Interviewer: The target is an NADH:ubiquinone oxidoreductase intermediate-associated protein 30 domain-containing protein from Paracoccaceae, or one domain of it: MAGSHRPRPWPRPVLPSHQRDLDAVILDDGILEDGRGADLRAATGAEWRCVSDTVMGGVSSGQLRRTADALHLSGTVSLENNGGFVQMALPLAPRGQMLDATRFNALRLTVRGNDADYNLHLRSADMTAVWQSWRATFHAFPEWQEITLPFSQFTPHRTALAFDPSRLTRLGLVAIGQVMVVDLHLARLEFLRV

The starting minibinder has 91 residues: MREELLKRYEKLIERMGEDYDLNAEMIYEVLFESDDDEASLKEKLNYLEKVRKSKEKLEDIENVENIEEFVEEFFDLLDDLYDFYEEKLNQ

Co-folded model of the target and the binder:
């Protein structure tokens, strides 16, 4: 059999023999979410989580559940009490490790929603504060769309670091910064080269 | 003293992890980044009172070792921030 089937990096750690970074893992097919997992488990074995501003006094509401064909993020963003977000978040590597996504140059989402803008946030192990990220905005049309976000479209938030996909740790799909109804369906999410 | 309070905050948010990045940013913006004019100090004190009301949500944070100690340290910090900004407001 040409080429062995390599297991996904989660839940087991990748043990490097030729890695450029001892703590880095590789995602061979680029797939993060394929719509086939149980509950909130992504294709990588990591768990999606819904997080909102209520932990620190905000009053936004959010829930995330798997439907027959998608992950559905729903709720309401409120700006009261200095709040203003609802997100679904995914770790990109096991704890203490990072994803080397340098073989790719874009992310692609298959989404639909309520005709509103949402963000994709990425974090890196190189960031020195938890509130730093690279961000791109996408529009969730009422019909299913395949949306490609080239890495070049991501802009820094609270960091001077240039975009670098070699040490990624976390991804978020985020409704933020305005009063809005949250209604986002995700059927697929993947890194790719375009 | 402000620098010391910020360092305590930074250590606490490292324990919370990346899932709470936006929560940590909200606190940072209000309590450490905003100005210290009279209106802003009053907003900080009001915000601190509101965060204290979310204790149950903080106790439910996942993946924090020794959650009871963490919550106690976090609220001790909130009390110290309140005292700090209340003193500045009265200067």
């Amino acid at each position: 059999m040409a080429g062995s089937h390599r297991p996904r990096p989660w839940p087991r750690p990748v043990l490097p023999s030729h890695q450029r970074d001892l703590d880095a893992v590789i995602l061979d097919d680029g797939i993060l979410e394929d719509g086939r997992g149980a509950d909130l488990r992504a294709a990588t074995g990591a768990e999606w989580r819904c997080v909102s501003d209520t932990v620190m006094g905000g009053v936004s509401s959010g829930q995330l559940r798997r439907t027959a064909d998608a992950l559905h993020l729903s709720g309401t963003v409120s700006l009261e009490n200095n709040g203003g977000f609802v997100q679904m978040a995914l770790p990109l590597a096991p704890r203490g490790q990072m994803l080397d996504a340098t073989r790719f140059n874009a992310l692609r989402l298959t989404v639909r929603g309520n005709d509103a803008d949402y963000n994709l946030h990425l974090r890196s192990a190189d960031m020195t504060a938890v509130w730093q990220s690279w961000r791109a905005t996408f529009h969730a049309f009422p019909e299913w769309q395949e949306i490609t976000l080239p890495f070049s479209q991501f802009t820094p938030h609270r960091t001077a670091l240039a975009f670098d996909p070699s040490r990624l740790t976390r991804l978020g799909l985020v409704a933020i910064g305005q009063v809005m109804v949250v209604d986002l369906h995700l059927a697929r999410l993947e890194f790719l080269r375009v | 003293m402000r620098e010391e309070l910020l360092k305590r905050y930074e250590k606490l948010i490292e324990r919370m992890g990346e899932d709470y990045d936006l929560n940590a940013e909200m606190i940072y913006e209000v309590l450490f980044e905003s100005d210290d004019d009279e209106a802003s100090l009053k907003e900080k004190l009001n915000y601190l009172e509101k965060v204290r009301k979310s204790k149950e949500k903080l106790e439910d944070i996942e993946n924090v070792e020794n959650i009871e100690e963490f919550v106690e340290e976090f609220f001790d910090l909130l009390d110290d921030l309140y005292d700090f900004y209340e003193e500045k407001l009265n200067q």

What does the site look like?

Designer: Every structure and outcome here is computed, not measured. The binder's second helix lies across the target's Met56, Phe85, Trp131 and Ile176. Acidic binder residues on that helix and the preceding loop pair with target Arg49, Arg123, Arg135, Arg158 and Arg170. Helix 3 meets the target around Thr54 and Asn82.

Interviewer: With the starting binder as the incumbent, what does Asn23→Phe + Lys50→His do?

Designer: Predicted binding is weaker. On helix 2, Phe23 adds contact with target Val55 but cannot make asparagine's hydrogen bond to the target's Ser52 backbone. His50, on helix 3, touches target Asn81 as lysine does. Either edit could be responsible.

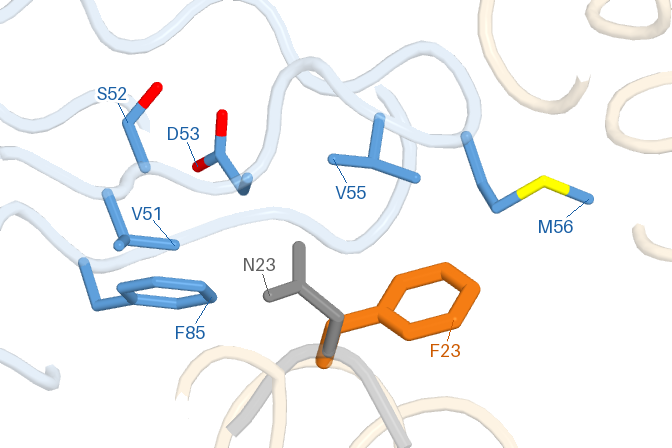
Asn23→Phe near Ser52, Val55, Met56 and Phe85, with the old side chain gray, the new one orange and target residues blue. In every panel, a dashed line is a polar contact in that particular model; the text follows the consensus of the predictions, so the two can differ.

Interviewer: And Glu18→Asn + Asp21→Phe + Lys50→Arg?

Designer: That is predicted to impair binding greatly. Loop residue 18 loses its salt bridge to target Arg123 and hydrogen bond to Thr169, while binder position 21 loses its bridge to target Arg170. Arg50 gains hydrogen bonds to target Asn81 and Asn82, apparently too little to offset the missing acids.

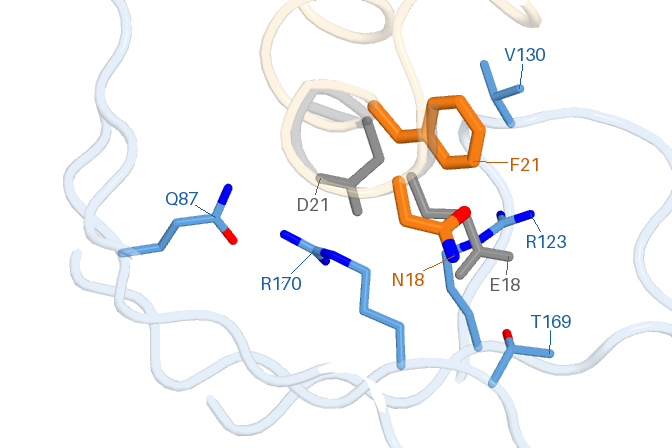
Glu18→Asn + Asp21→Phe beside target Arg123, Thr169 and Arg170.

Interviewer: What about Val30→Leu + Lys57→Glu?

Designer: Predicted binding is stronger, and this design becomes the incumbent. Leu30 on helix 2 still meets target Asn82, and Glu57 on helix 3 still meets target Thr54. Binder Met26 and Tyr47 gain hydrogen bonds to target Asn82 and the Met56 backbone, respectively, so the benefit may come from the surroundings settling differently.

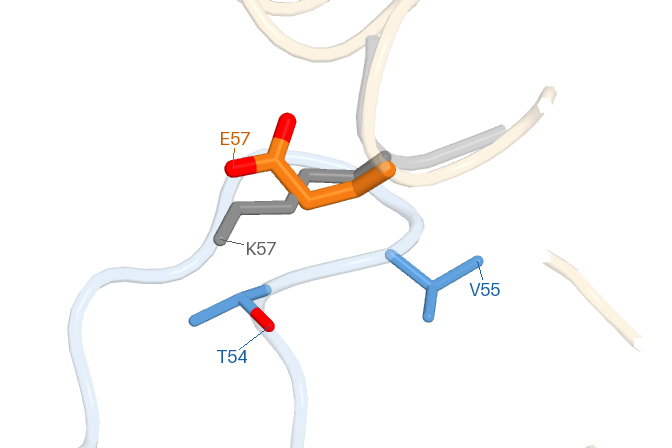
Lys57→Glu beside target Thr54 and Val55.

Interviewer: How does Asp21→Glu + Glu25→Tyr fare?

Designer: It is predicted to impair binding. The longer Glu21 reaches target His121, Ser133 and Arg135, but neutral Tyr25 gives up salt bridges to target Arg135 and Arg158. That loss may outweigh the new contacts.

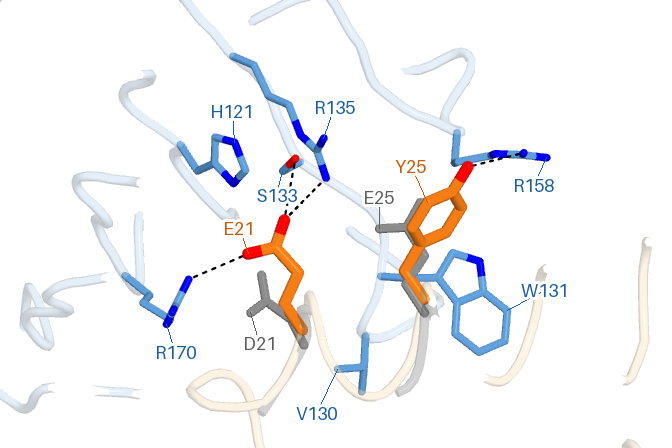
Asp21→Glu + Glu25→Tyr among target His121, Ser133, Arg135 and Arg158.

Interviewer: And Leu22→Gln + Ala24→Met + Glu25→Asp?

Designer: Predicted binding is far weaker, with no reliable placement of the binder. In the incumbent, Leu22 rests against target Phe85, His121 and Ile176, a largely nonpolar patch that may suit glutamine poorly. Methionine could crowd position 24, and Asp25 may be too short for glutamate's partners.

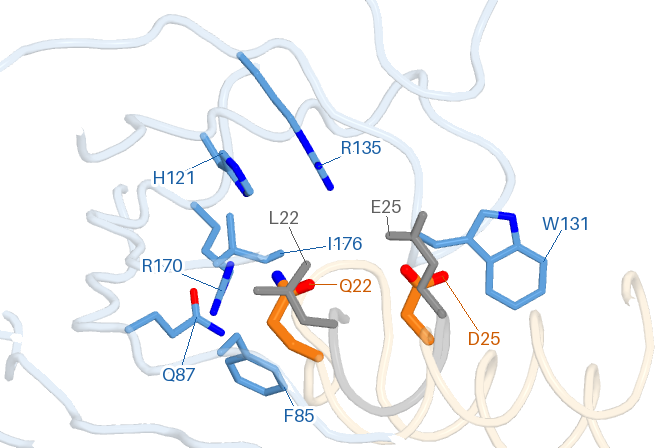
Leu22→Gln + Glu25→Asp laid onto the incumbent's pose, near target Phe85, Arg135 and Ile176.

Interviewer: What happens with Asp19→Leu + Asn23→His + Ser54→Ala?

Designer: Predicted binding falls sharply, and the complex is too uncertain to interpret. The edits remove Asp19's charge, which pairs with target Arg49 and Arg170, and Ser54's hydroxyl, which bonds to the target's Gly57 backbone. His23 may also fit poorly against target Met56 and Phe85.

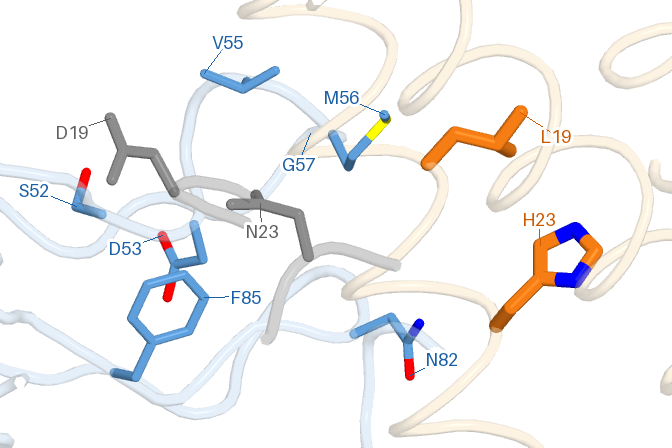
Asp19→Leu + Asn23→His laid onto the incumbent's pose, with target Ser52, Met56 and Phe85.

Interviewer: And Asp19→Arg + Tyr28→Gly + Leu30→Phe?

Designer: This design has much weaker predicted binding and no dependable pose. Arg19 would bring positive charge toward target Arg49 and Arg170. Gly28 removes a ring that lies against target Trp131 and may loosen helix 2, while Phe30 adds bulk near target Asn82.

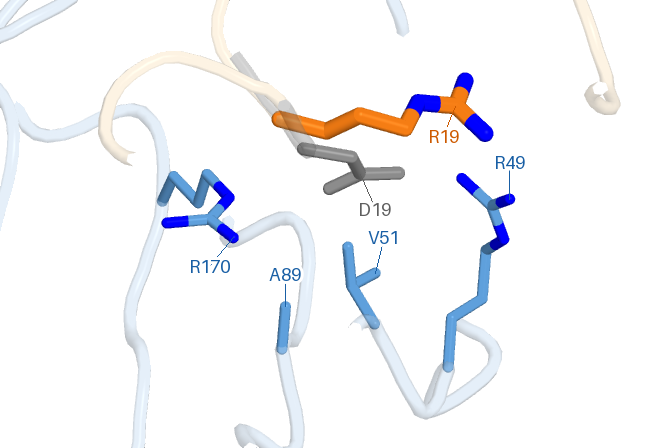
Asp19→Arg laid onto the incumbent's pose, near target Arg49 and Arg170.

Interviewer: What about Asn23→Ser + Glu33→Lys + Tyr47→Leu?

Designer: Together they are predicted to impair binding severely. Lys33 turns a salt bridge with target Arg158 into a likely repulsion, and Leu47 lacks the hydroxyl that bonds to the target's Met56 backbone. Ser23 stays against target Met56 and Phe85.

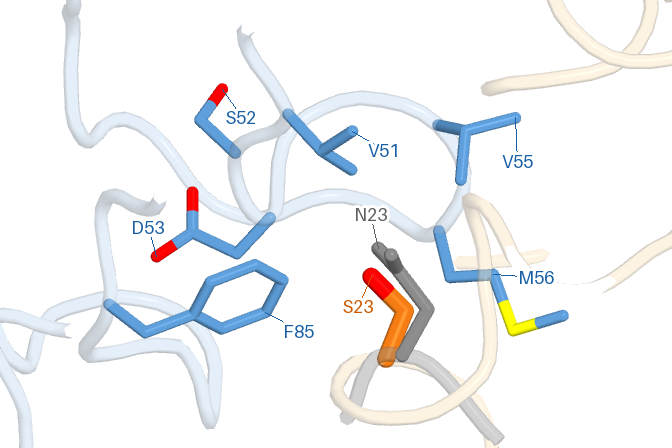
Asn23→Ser beside target Ser52, Met56 and Phe85.

Interviewer: How does Glu25→Arg + Tyr47→Phe compare?

Designer: Predicted binding is far weaker. Arg25 forfeits the bridges to target Arg135 and Arg158 and puts its positive charge close to the former. Phe47 still touches target Asn82 but cannot hydrogen-bond to Met56. Both changes plausibly contribute.

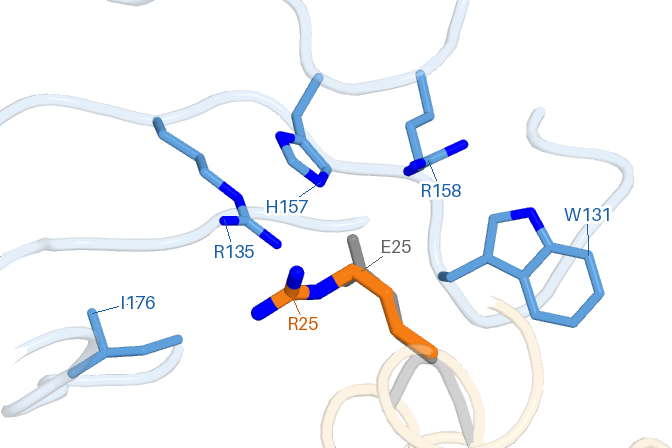
Glu25→Arg among target Trp131, Arg135, His157 and Arg158.

Interviewer: And Tyr9→Phe + Asp19→Ala + Ile27→Phe?

Designer: That is predicted to improve binding, so all three join Leu30 and Glu57 in the incumbent. Phe9 on helix 1 only grazes target Trp131, as tyrosine does. Ala19 loses the bridges to target Arg49 and Arg170, though its backbone bonds to the latter. Phe27 may cover target Met56 better than isoleucine, since aromatic rings pair well with methionine, but the contacts don't single out a cause.

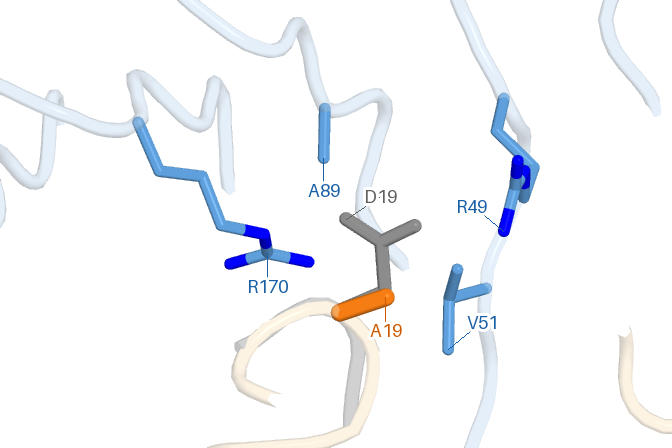
Asp19→Ala near target Arg49, Val51 and Arg170.

Interviewer: What does Asp21→Glu + Met26→Gln do?

Designer: Predicted binding weakens. Glu21 keeps the bridge to target Arg170 and adds a hydrogen bond to His121. On helix 2, Gln26 loses methionine's contact with target Gly84 and Ile176, suggesting that this surface prefers a nonpolar side chain.

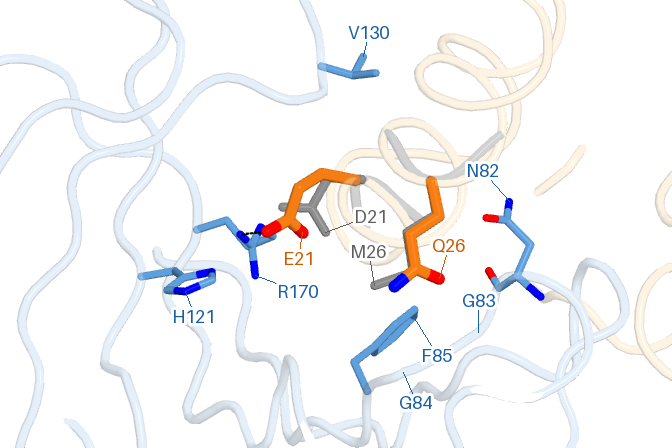
Asp21→Glu + Met26→Gln with target Gly84, Phe85, His121 and Arg170.

Interviewer: And Asn23→Leu + Met26→Ile?

Designer: Predicted binding is much weaker, and the binder's position is unresolved. Leu23 cannot supply the incumbent's hydrogen bond to target Ser52. Branched Ile26 may lie less easily than flexible methionine along target Gly83, Gly84 and Phe85.

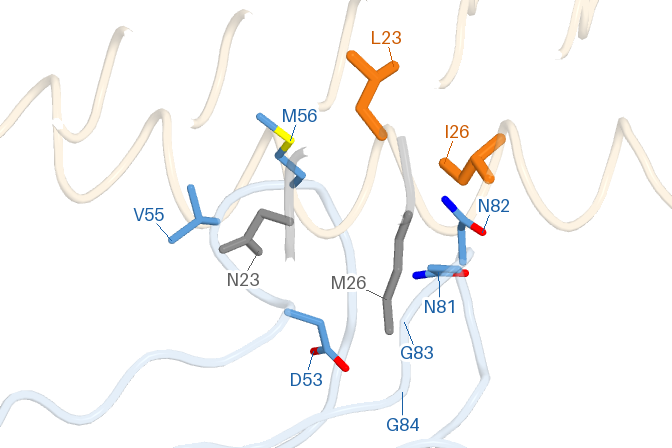
Asn23→Leu + Met26→Ile laid onto the incumbent's pose, near target Met56, Gly83 and Gly84.

Interviewer: What about Glu25→Leu + Tyr28→Glu + Lys50→Arg?

Designer: These are predicted to impair binding greatly. Leu25 loses the bridges to target Arg135 and Arg158 and the hydrogen bond to His157. Glu28 forms its own bridge to target Arg158, and Arg50 stays against target Asn81. Moving the acid one helical turn seems a poor substitute.

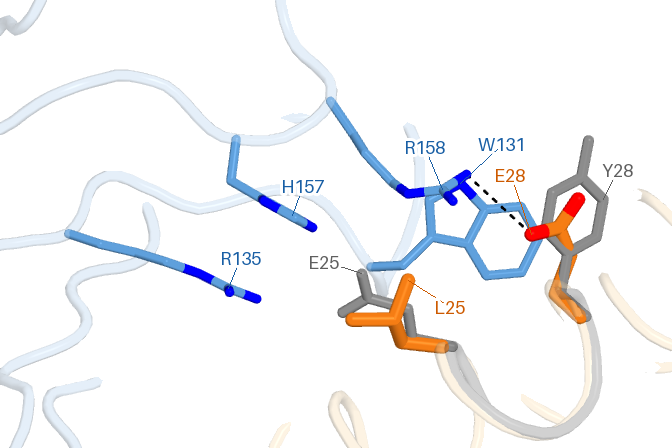
Glu25→Leu + Tyr28→Glu beside target Trp131, Arg135, His157 and Arg158.

Interviewer: How does Phe9→Met + Tyr20→Leu + Ala24→Tyr fare?

Designer: Predicted binding drops steeply, leaving no trustworthy pose. The incumbent's Ala24 just brushes target Met56, Val130 and Trp131, so tyrosine may not fit. Leu20 also removes a loop ring that rests on target Val51 and Val55. Met9's role is unclear.

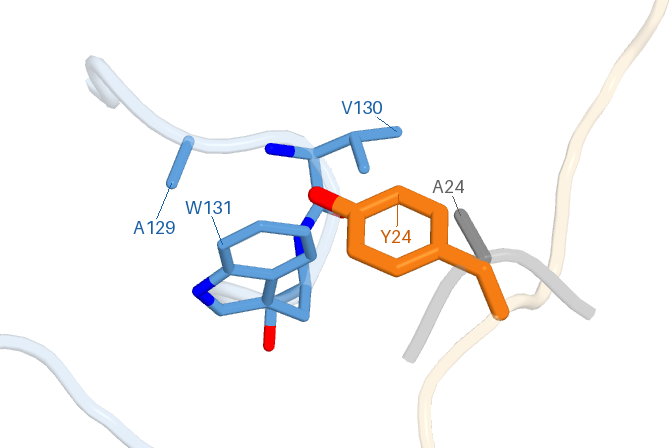
Ala24→Tyr laid onto the incumbent's pose, near target Ala129, Val130 and Trp131.

Interviewer: And Asp21→Glu + Leu30→Val?

Designer: Predicted binding is weaker. Glu21 retains the bridge to target Arg170 but leaves Val130. Binder Val30 still touches target Asn82, yet nearby Met26 loses its hydrogen bond to that residue and its contact with target Gly84 and Ile176. The cost may be partly indirect.

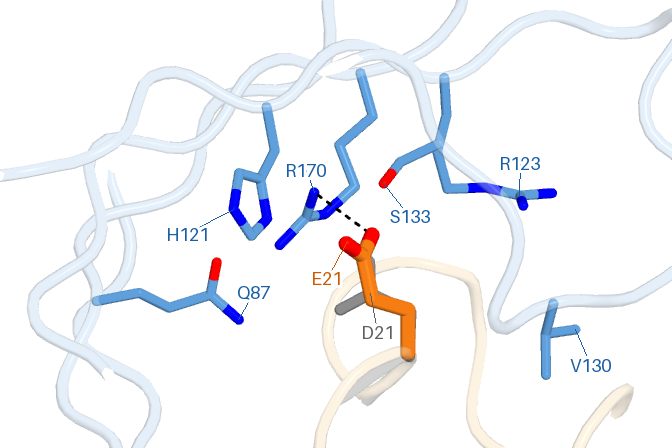
Asp21→Glu near target Arg123, Val130 and Arg170.

Interviewer: Which design is best overall?

Designer: The one carrying Tyr9→Phe + Asp19→Ala + Ile27→Phe + Val30→Leu + Lys57→Glu. Its predicted binding is far stronger than the starting design's, and its interface is confidently modelled. Its sequence is: MREELLKRFEKLIERMGEAYDLNAEMFYELLFESDDDEASLKEKLNYLEKVRKSKEELEDIENVENIEEFVEEFFDLLDDLYDFYEEKLNQ

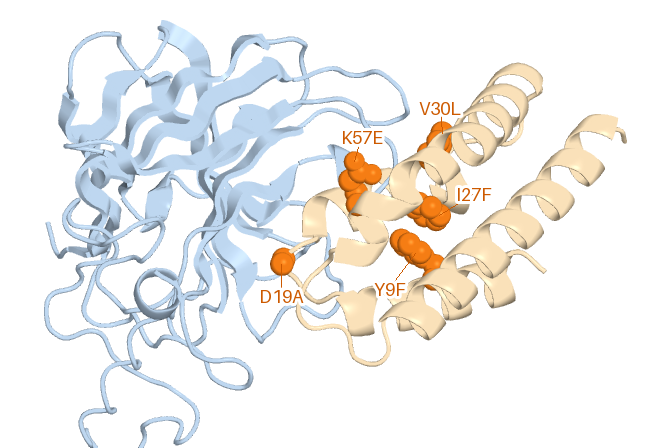
The final complex, with the target pale blue, the binder pale orange and side chains that differ from the start as orange spheres.

Interviewer: What does this target want from a binder?

Designer: The edits come in groups, so preferences at single positions are inferences. The predictions favor acids facing the target's arginines: Glu18 toward Arg123, Asp21 toward Arg170, Glu25 between Arg135 and Arg158, and Glu33 toward Arg158. Binder position 19 can do without its charge, and every design lengthening Asp21 to glutamate has weaker predicted binding.

They also favor nonpolar Leu22 and Met26 over target Phe85 and Ile176, Leu30 beside target Asn82, and aromatic rings at 20, 27 and 28 against target Val55, Met56 and Trp131, respectively. Binder Asn23 and Tyr47 supply hydrogen bonds to the target's backbone.

They disfavor positive charge at binder positions 19, 25 and 33, polar replacements at 22 and 26, bulk at 24, and giving up Asn23 or Glu25.